User: The target is PTS system transporter subunit IIB from Actinomycetes.

Target sequence: MASKAEKIVAGLGGLDNIEEIEGCITRLRTEVNDPELVDEAALKAAGAHGVVKMGTAIQVVIGTDADPIAAEIEDMM

Starting nanobody, numbered sequentially along the chain: QVQLQESGGGLVQPGGSLRLSCAASGSVSDIIAMGWYRQPPGKQREWVATIFSSGTIKYADSVKGRFAISRDNAKNTVYLQMNDLKPEDTAVYYCNALLLLGQSWGQGTQVTVSS

Predicted complex (target, then binder):
Amino acid sequence: MASKAEKIVAGLGGLDNIEEIEGCITRLRTEVNDPELVDEAALKAAGAHGVVKMGTAIQVVIGTDADPIAAEIEDMM
Amino acid sequence: QVQLQESGGGLVQPGGSLRLSCAASGSVSDIIAMGWYRQPPGKQREWVATIFSSGTIKYADSVKGRFAISRDNAKNTVYLQMNDLKPEDTAVYYCNALLLLGQSWGQGTQVTVSS
Repeated sequence: MASKAEKIVAGLGGLDNIEEIEGCITRLRTEVNDPELVDEAALKAAGAHGVVKMGTAIQVVIGTDADPIAAEIEDMM
Repeated sequence: QVQLQESGGGLVQPGGSLRLSCAASGSVSDIIAMGWYRQPPGKQREWVATIFSSGTIKYADSVKGRFAISRDNAKNTVYLQMNDLKPEDTAVYYCNALLLLGQSWGQGTQVTVSS
């Protein structure tokens, strides 16, 4: 069973698609290589309340577990 | 590991149609998306279409309205229906599987569109 962090990585297009990620209160702030690999439906199914896409900058609104999730994803990298 | 086997390429006249198939085997539960890329003669490989495990589908602008990607989950097979083919669609078409970490590529299948 995939963790919430793994589901978010999948929704961001896999680990190789993530250049940068950090937690900011309720948001994951990410930089991705290819925004076309970002699957918003998968991110919402993983628990995202919203996804904001500005070019390669992707913010995932996930709630107060943003920092631990960002740390978990950074450990995968 | 995921292994990919493409089929369905060939020679077709402009305006014609072809259907490509890509069968996935191995650790198929690790796949988060499958898709097609192509490499025209003398050019870099370019993205064509992707179908995500969520069911989300995306296309390159150059093929929208002409190509359709679909999936048969029972066979772990993805298809690319190519309609209204043009000479500029001539390329080696590669199946790709996107995993949580890394990707897998097929061997490629040649599509030639020539009058």

Reply: All structures and binding outcomes here are computed predictions, not measurements.

User: Gain, loss or no change from I32D/F52P/L101K?

Reply: A large predicted loss. In the starting binder, Ile32 in CDR1 rests on the target's Ala10 and Gly13, Phe52 in CDR2 on its Leu37 and Asp39, and Leu101 in CDR3 on its Leu15. The variant has no reliable bound pose. Losing hydrophobic packing is a likely cause, though no single change can be blamed. The start remains the current lead.

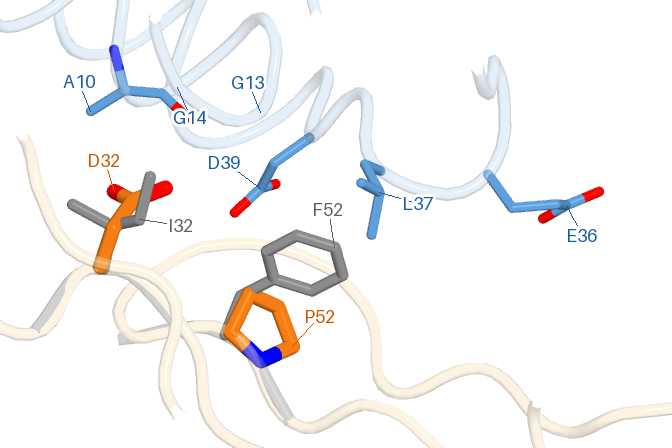
I32D/F52P is laid onto the earlier pose near target Ala10, Gly13, Leu37 and Asp39, with old side chains gray, new ones orange and target residues blue. The close-ups each come from a single predicted structure, whose polar contacts are dashed; the description keeps to bonds found in a majority of the models.

User: Is the K58Y variant a poorer binder than the current lead?

Reply: Yes, it is predicted to be far poorer. The binder's Lys58, in CDR2, hydrogen-bonds to the backbone of target Glu36 and Val38 and forms a salt bridge with Glu36, despite the target's positive Lys53 nearby. Tyrosine leaves the binder's placement uncertain, probably because its ring and hydroxyl cannot replace a flexible, charged donor.

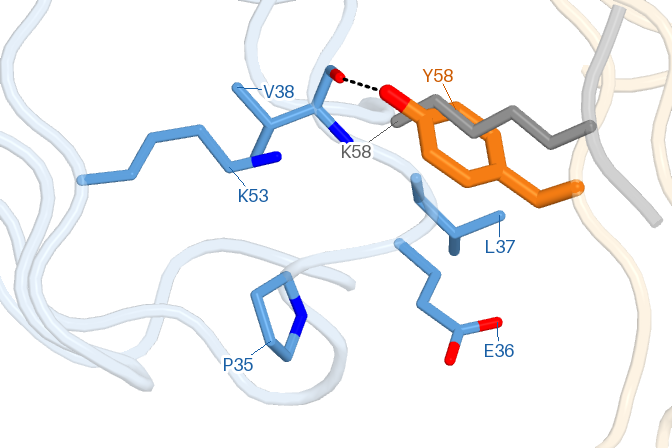
K58Y is shown with target Glu36, Val38 and Lys53.

User: Judge the S53A/S54T variant: does binding drop?

Reply: No, predicted binding climbs, and this becomes the current lead. In CDR2, Thr54 keeps serine's hydrogen bond to target Asp39 and adds packing against target Ala42, plausibly through its extra methyl group. Binder position 53 makes no consistent contact before or after, though it could contribute indirectly.

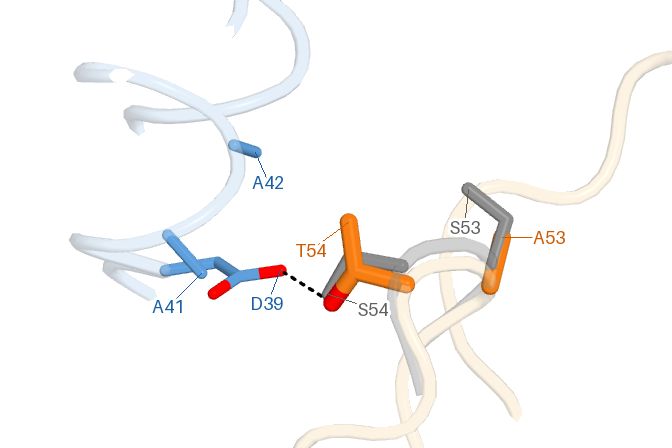
S53A/S54T appears with target Asp39, Ala41 and Ala42.

User: What does I32V/T56N do to binding?

Reply: It sharply weakens predicted binding, and no convincing complex forms. Valine shortens the side chain lying on target Ala10 and Gly13, while asparagine replaces the CDR2 threonine that hydrogen-bonds to target Asp39. Both changes look mild, but either could spoil a close fit.

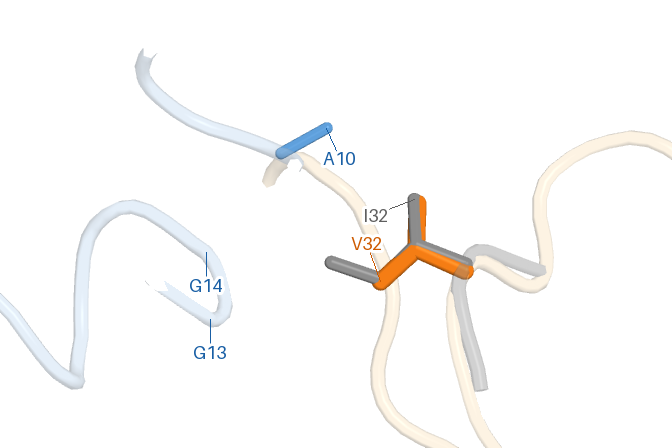
I32V is shown beside target Ala10, Gly13 and Gly14.

User: Would F52I/T56S/G102L make the binder better?

Reply: Probably not; it looks far worse, with no dependable pose predicted. The binder gives up the ring on target Leu37 and Asp39, trims Thr56 beside Asp39, and adds bulk at CDR3's Gly102, whose backbone bonds to target Asp16. Their effects cannot be separated here.

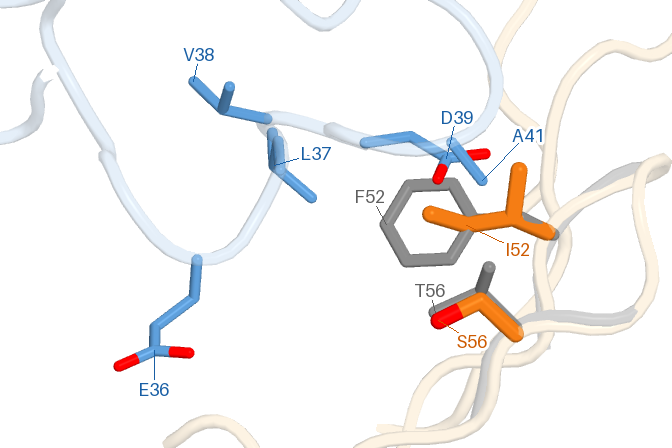
F52I/T56S is overlaid on the earlier pose near target Leu37 and Asp39.

User: Gain, loss or no change from L100S?

Reply: A large computed loss. Leu100 in CDR3 packs against target Glu6, Val9 and Ala10, and its backbone hydrogen-bonds to that of target Leu15. Serine keeps the bond but loses the packing, suggesting that this helical surface needs a substantial nonpolar side chain.

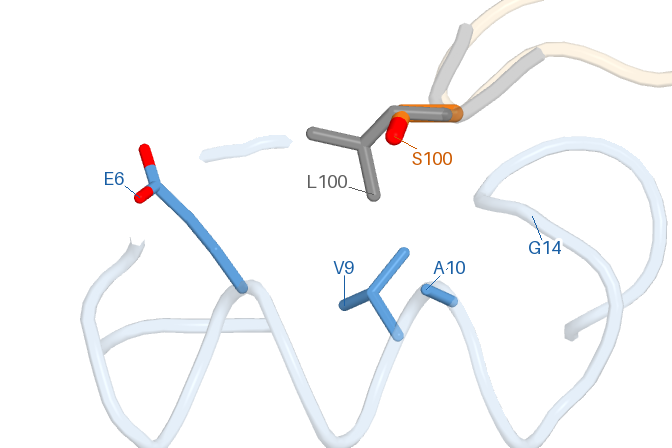
L100S is shown with target Glu6, Val9 and Ala10.

User: Is the L101R variant a poorer binder than the current lead?

Reply: No, it is predicted to bind better, and it becomes the current lead. The binder's Arg101 still lies against target Leu15 and adds a hydrogen bond to the backbone of target Met76. Arginine's hydrocarbon stem can plausibly stand in for leucine while its tip reaches a polar partner. Binder Thr54 also gains packing on target Asp39.

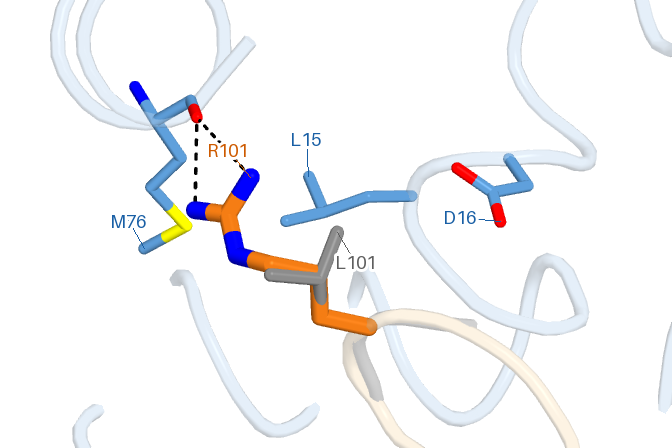
L101R appears beside target Leu15, Asp16 and Met76.

User: Judge F52L/T56S/R101M: does binding drop?

Reply: Yes, it is expected to drop steeply, and the binder cannot be placed reliably. Methionine lacks arginine's donor groups for target Met76, while the other changes alter side chains meeting target Leu37 and Asp39. Any of the three could contribute.

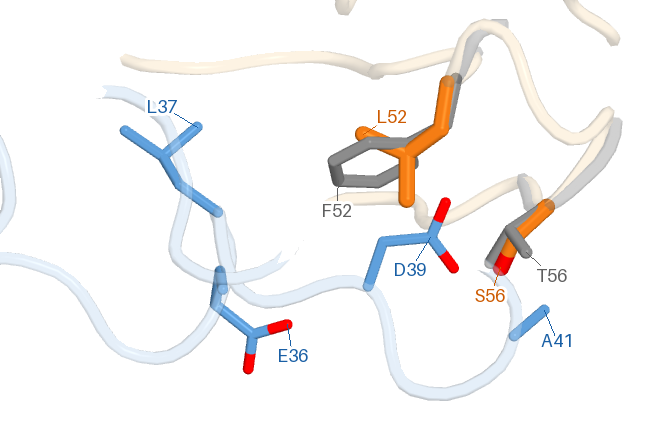
F52L/T56S is superimposed on the earlier pose beside target Leu37 and Asp39.

User: What does A33G/M34T/G102S do to binding?

Reply: It strengthens predicted binding, so all three changes join the current lead. CDR1 positions 33 and 34 have no stable target contact before or after, and binder Ser102 only grazes target Asp16, where glycine makes a backbone hydrogen bond. The contacts do not explain this gain.

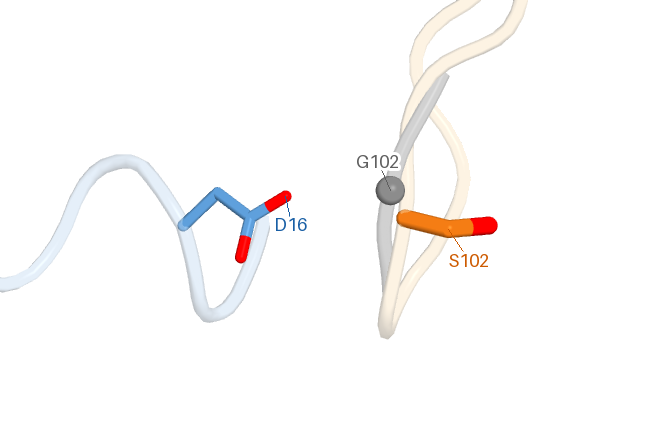
G102S is shown next to target Asp16.

User: Would F52N make the binder better?

Reply: Probably not; the prediction is far worse, with no credible pose. This change isolates the binder's Phe52. Small, polar asparagine presumably cannot replace the broad ring covering target Leu37 and Asp39.

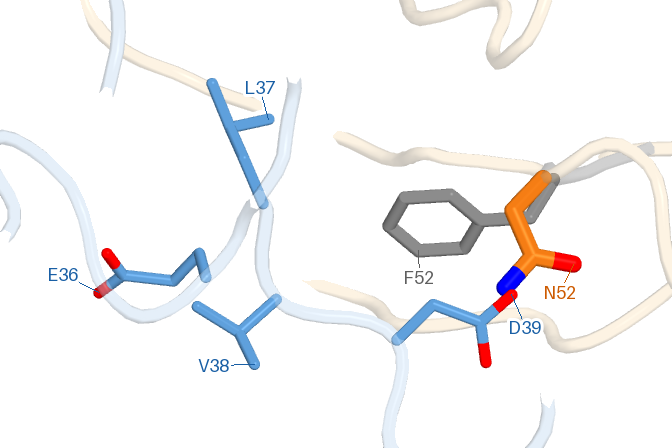
F52N is laid onto the earlier pose near target Leu37 and Asp39.

User: Gain, loss or no change from S102R?

Reply: No notable change is predicted, so the current lead stays. Like serine, arginine only brushes target Asp16, forming no salt bridge despite the opposite charges. Binder Leu100 loses its contact with target Ala10 at no evident cost.

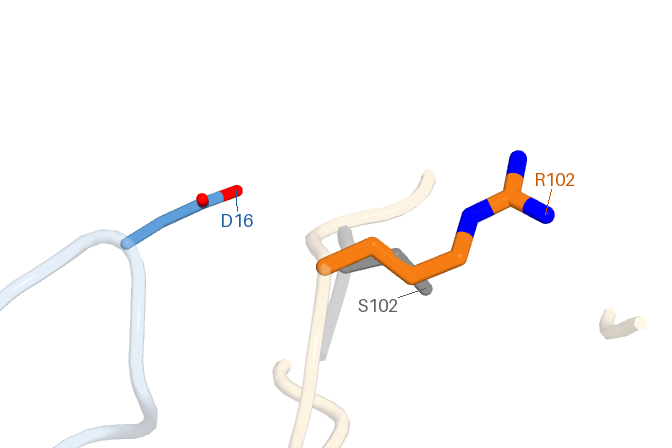
S102R is shown with target Asp16.

User: Is the S102L variant a poorer binder than the current lead?

Reply: No, it is modelled as roughly equivalent, and serine stays. Leucine also hardly reaches target Asp16, which suggests that side chains here contribute little to the interface.

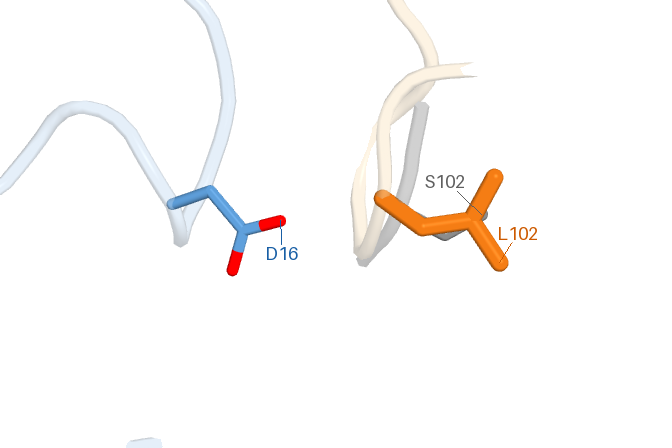
S102L appears beside target Asp16.

User: Judge F52L/K58S/R101K: does binding drop?

Reply: Yes, predicted binding drops heavily, leaving no trustworthy pose. In the current lead, Phe52 covers target Leu37 and Asp39, Lys58 bonds only to the backbone of target Val38, and Arg101 rests on target Leu15, now without the Met76 bond. Lysine might preserve that last contact, making the CDR2 changes likelier causes, but this design cannot distinguish them.

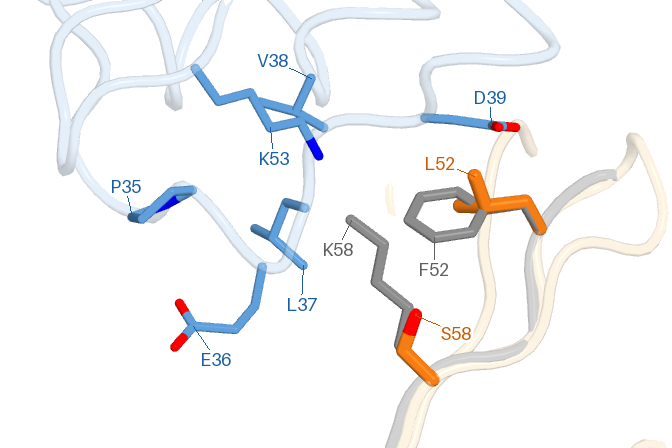
F52L/K58S is overlaid on the earlier pose near target Leu37, Val38, Asp39 and Lys53.

User: What does L98S do to binding?

Reply: It greatly weakens modelled binding. Leu98 in CDR3 sits against target Leu37, whereas serine only skims that residue and target Gly13. Binder Phe52 picks up contact with target Val38, apparently too little to offset the lost hydrophobic pairing.

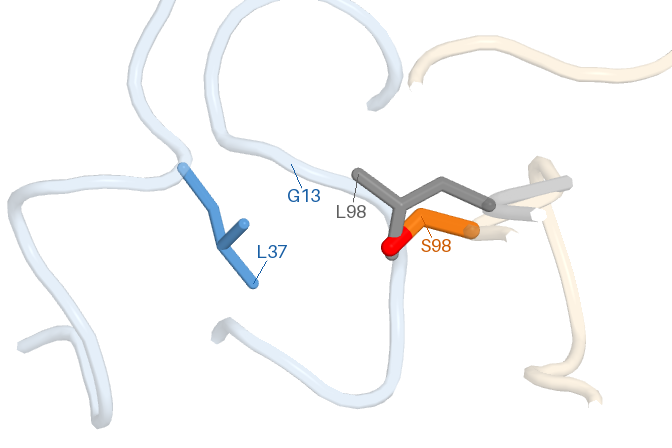
L98S is shown with target Gly13 and Leu37.

User: Would L100E/R101G make the binder better?

Reply: Probably not; it looks much worse, with no settled pose predicted. Glutamate brings negative charge to where leucine covers target Val9, Ala10 and the acidic Glu6, while glycine removes the side chain on target Leu15. Repulsion and lost packing are both plausible causes.

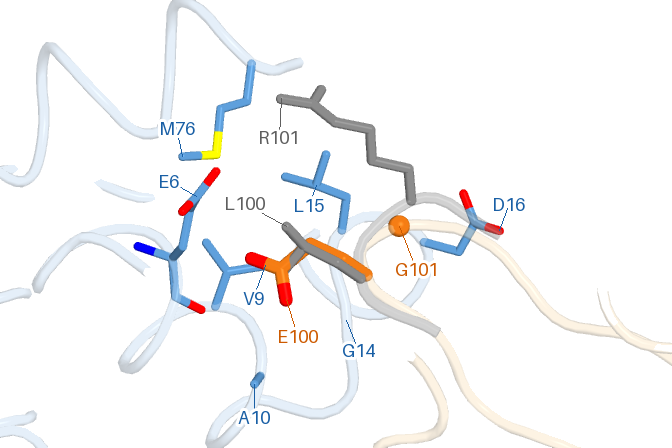
L100E/R101G is superimposed on the earlier pose near target Glu6, Val9, Ala10 and Leu15.

User: Gain, loss or no change from I32T/L98Y?

Reply: A large predicted loss. The binder's Thr32 still meets target Ala10, and its Tyr98 still meets target Leu37. Binder Leu100 loses contact with Ala10, but that also happens harmlessly with S102R, so the contacts leave this result unexplained.

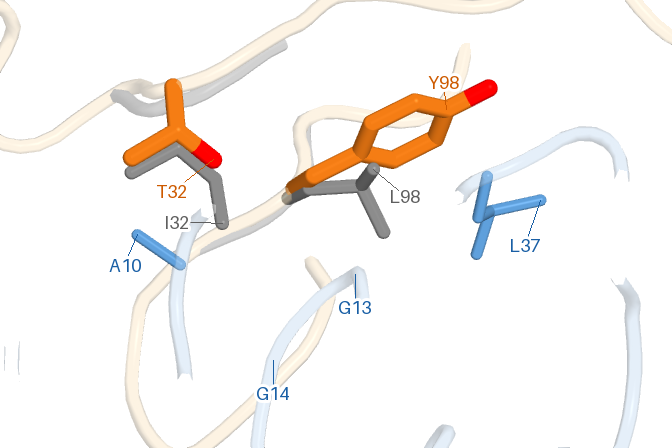
I32T/L98Y appears with target Ala10, Gly13 and Leu37.

User: Is the K58S variant a poorer binder than the current lead?

Reply: Yes, it is predicted to be far poorer, with no well-defined complex. Serine removes the like charge near target Lys53 but is probably too short to bond to the backbone of target Val38. Together with K58Y, this suggests that both lysine's reach and its charged tip matter.

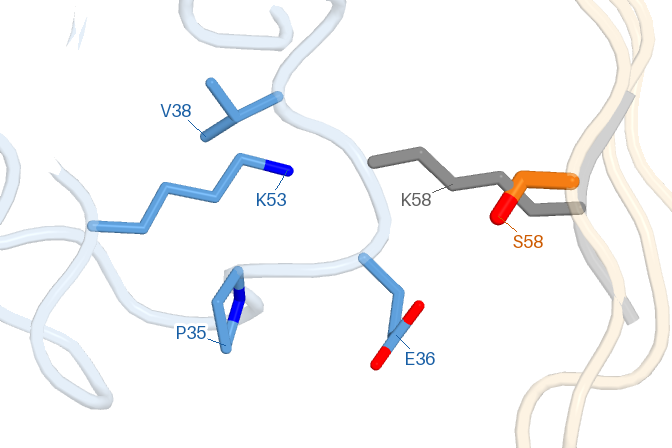
K58S is shown with target Glu36, Val38 and Lys53.

User: Which design is best overall?

Reply: The one carrying A33G/M34T/S53A/S54T/L101R/G102S. It is predicted to bind far better than the start, with a confidently modelled interface.

Final sequence: QVQLQESGGGLVQPGGSLRLSCAASGSVSDIIGTGWYRQPPGKQREWVATIFATGTIKYADSVKGRFAISRDNAKNTVYLQMNDLKPEDTAVYYCNALLLRSQSWGQGTQVTVSS

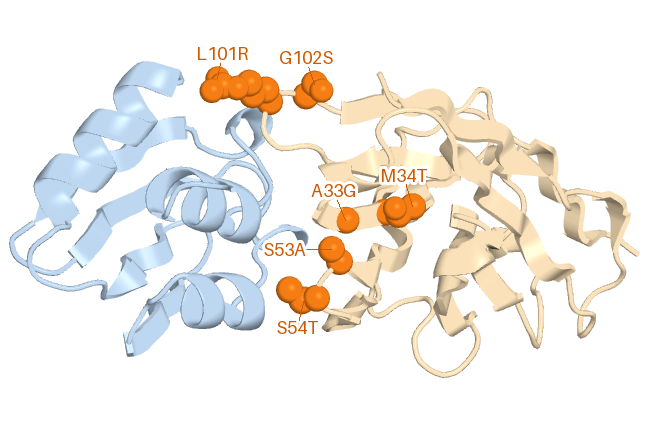
The whole final complex shows the target in pale blue and the binder in pale orange, with side chains that differ from the start as orange spheres.

User: What does this target want from a binder?

Reply: The predictions favor sizeable hydrophobic side chains over two patches: binder Phe52 and Leu98 on target Leu37, and binder Leu100 on the target helix bearing Glu6, Val9 and Ala10. They also favor a long, charged donor, binder Lys58, for the backbone of target Val38. A small polar replacement at any of these four binder positions is enough to cause a large predicted loss, as is tyrosine at 58.

Around that core, the favored binder offers hydroxyls from Thr54 and Thr56 to target Asp39, and arginine does better than leucine at 101, against target Leu15. Binder Ile32 on target Ala10 seems worth keeping, although it and Thr56 are only changed in combinations. Framework Trp47 rests on target Glu36, with its importance untested.

Binder position 102 accepts serine, arginine or leucine about equally. The predictions therefore favor exploring the edges of the interface, while avoiding changes that shrink the hydrophobic anchors, make them polar or replace Lys58.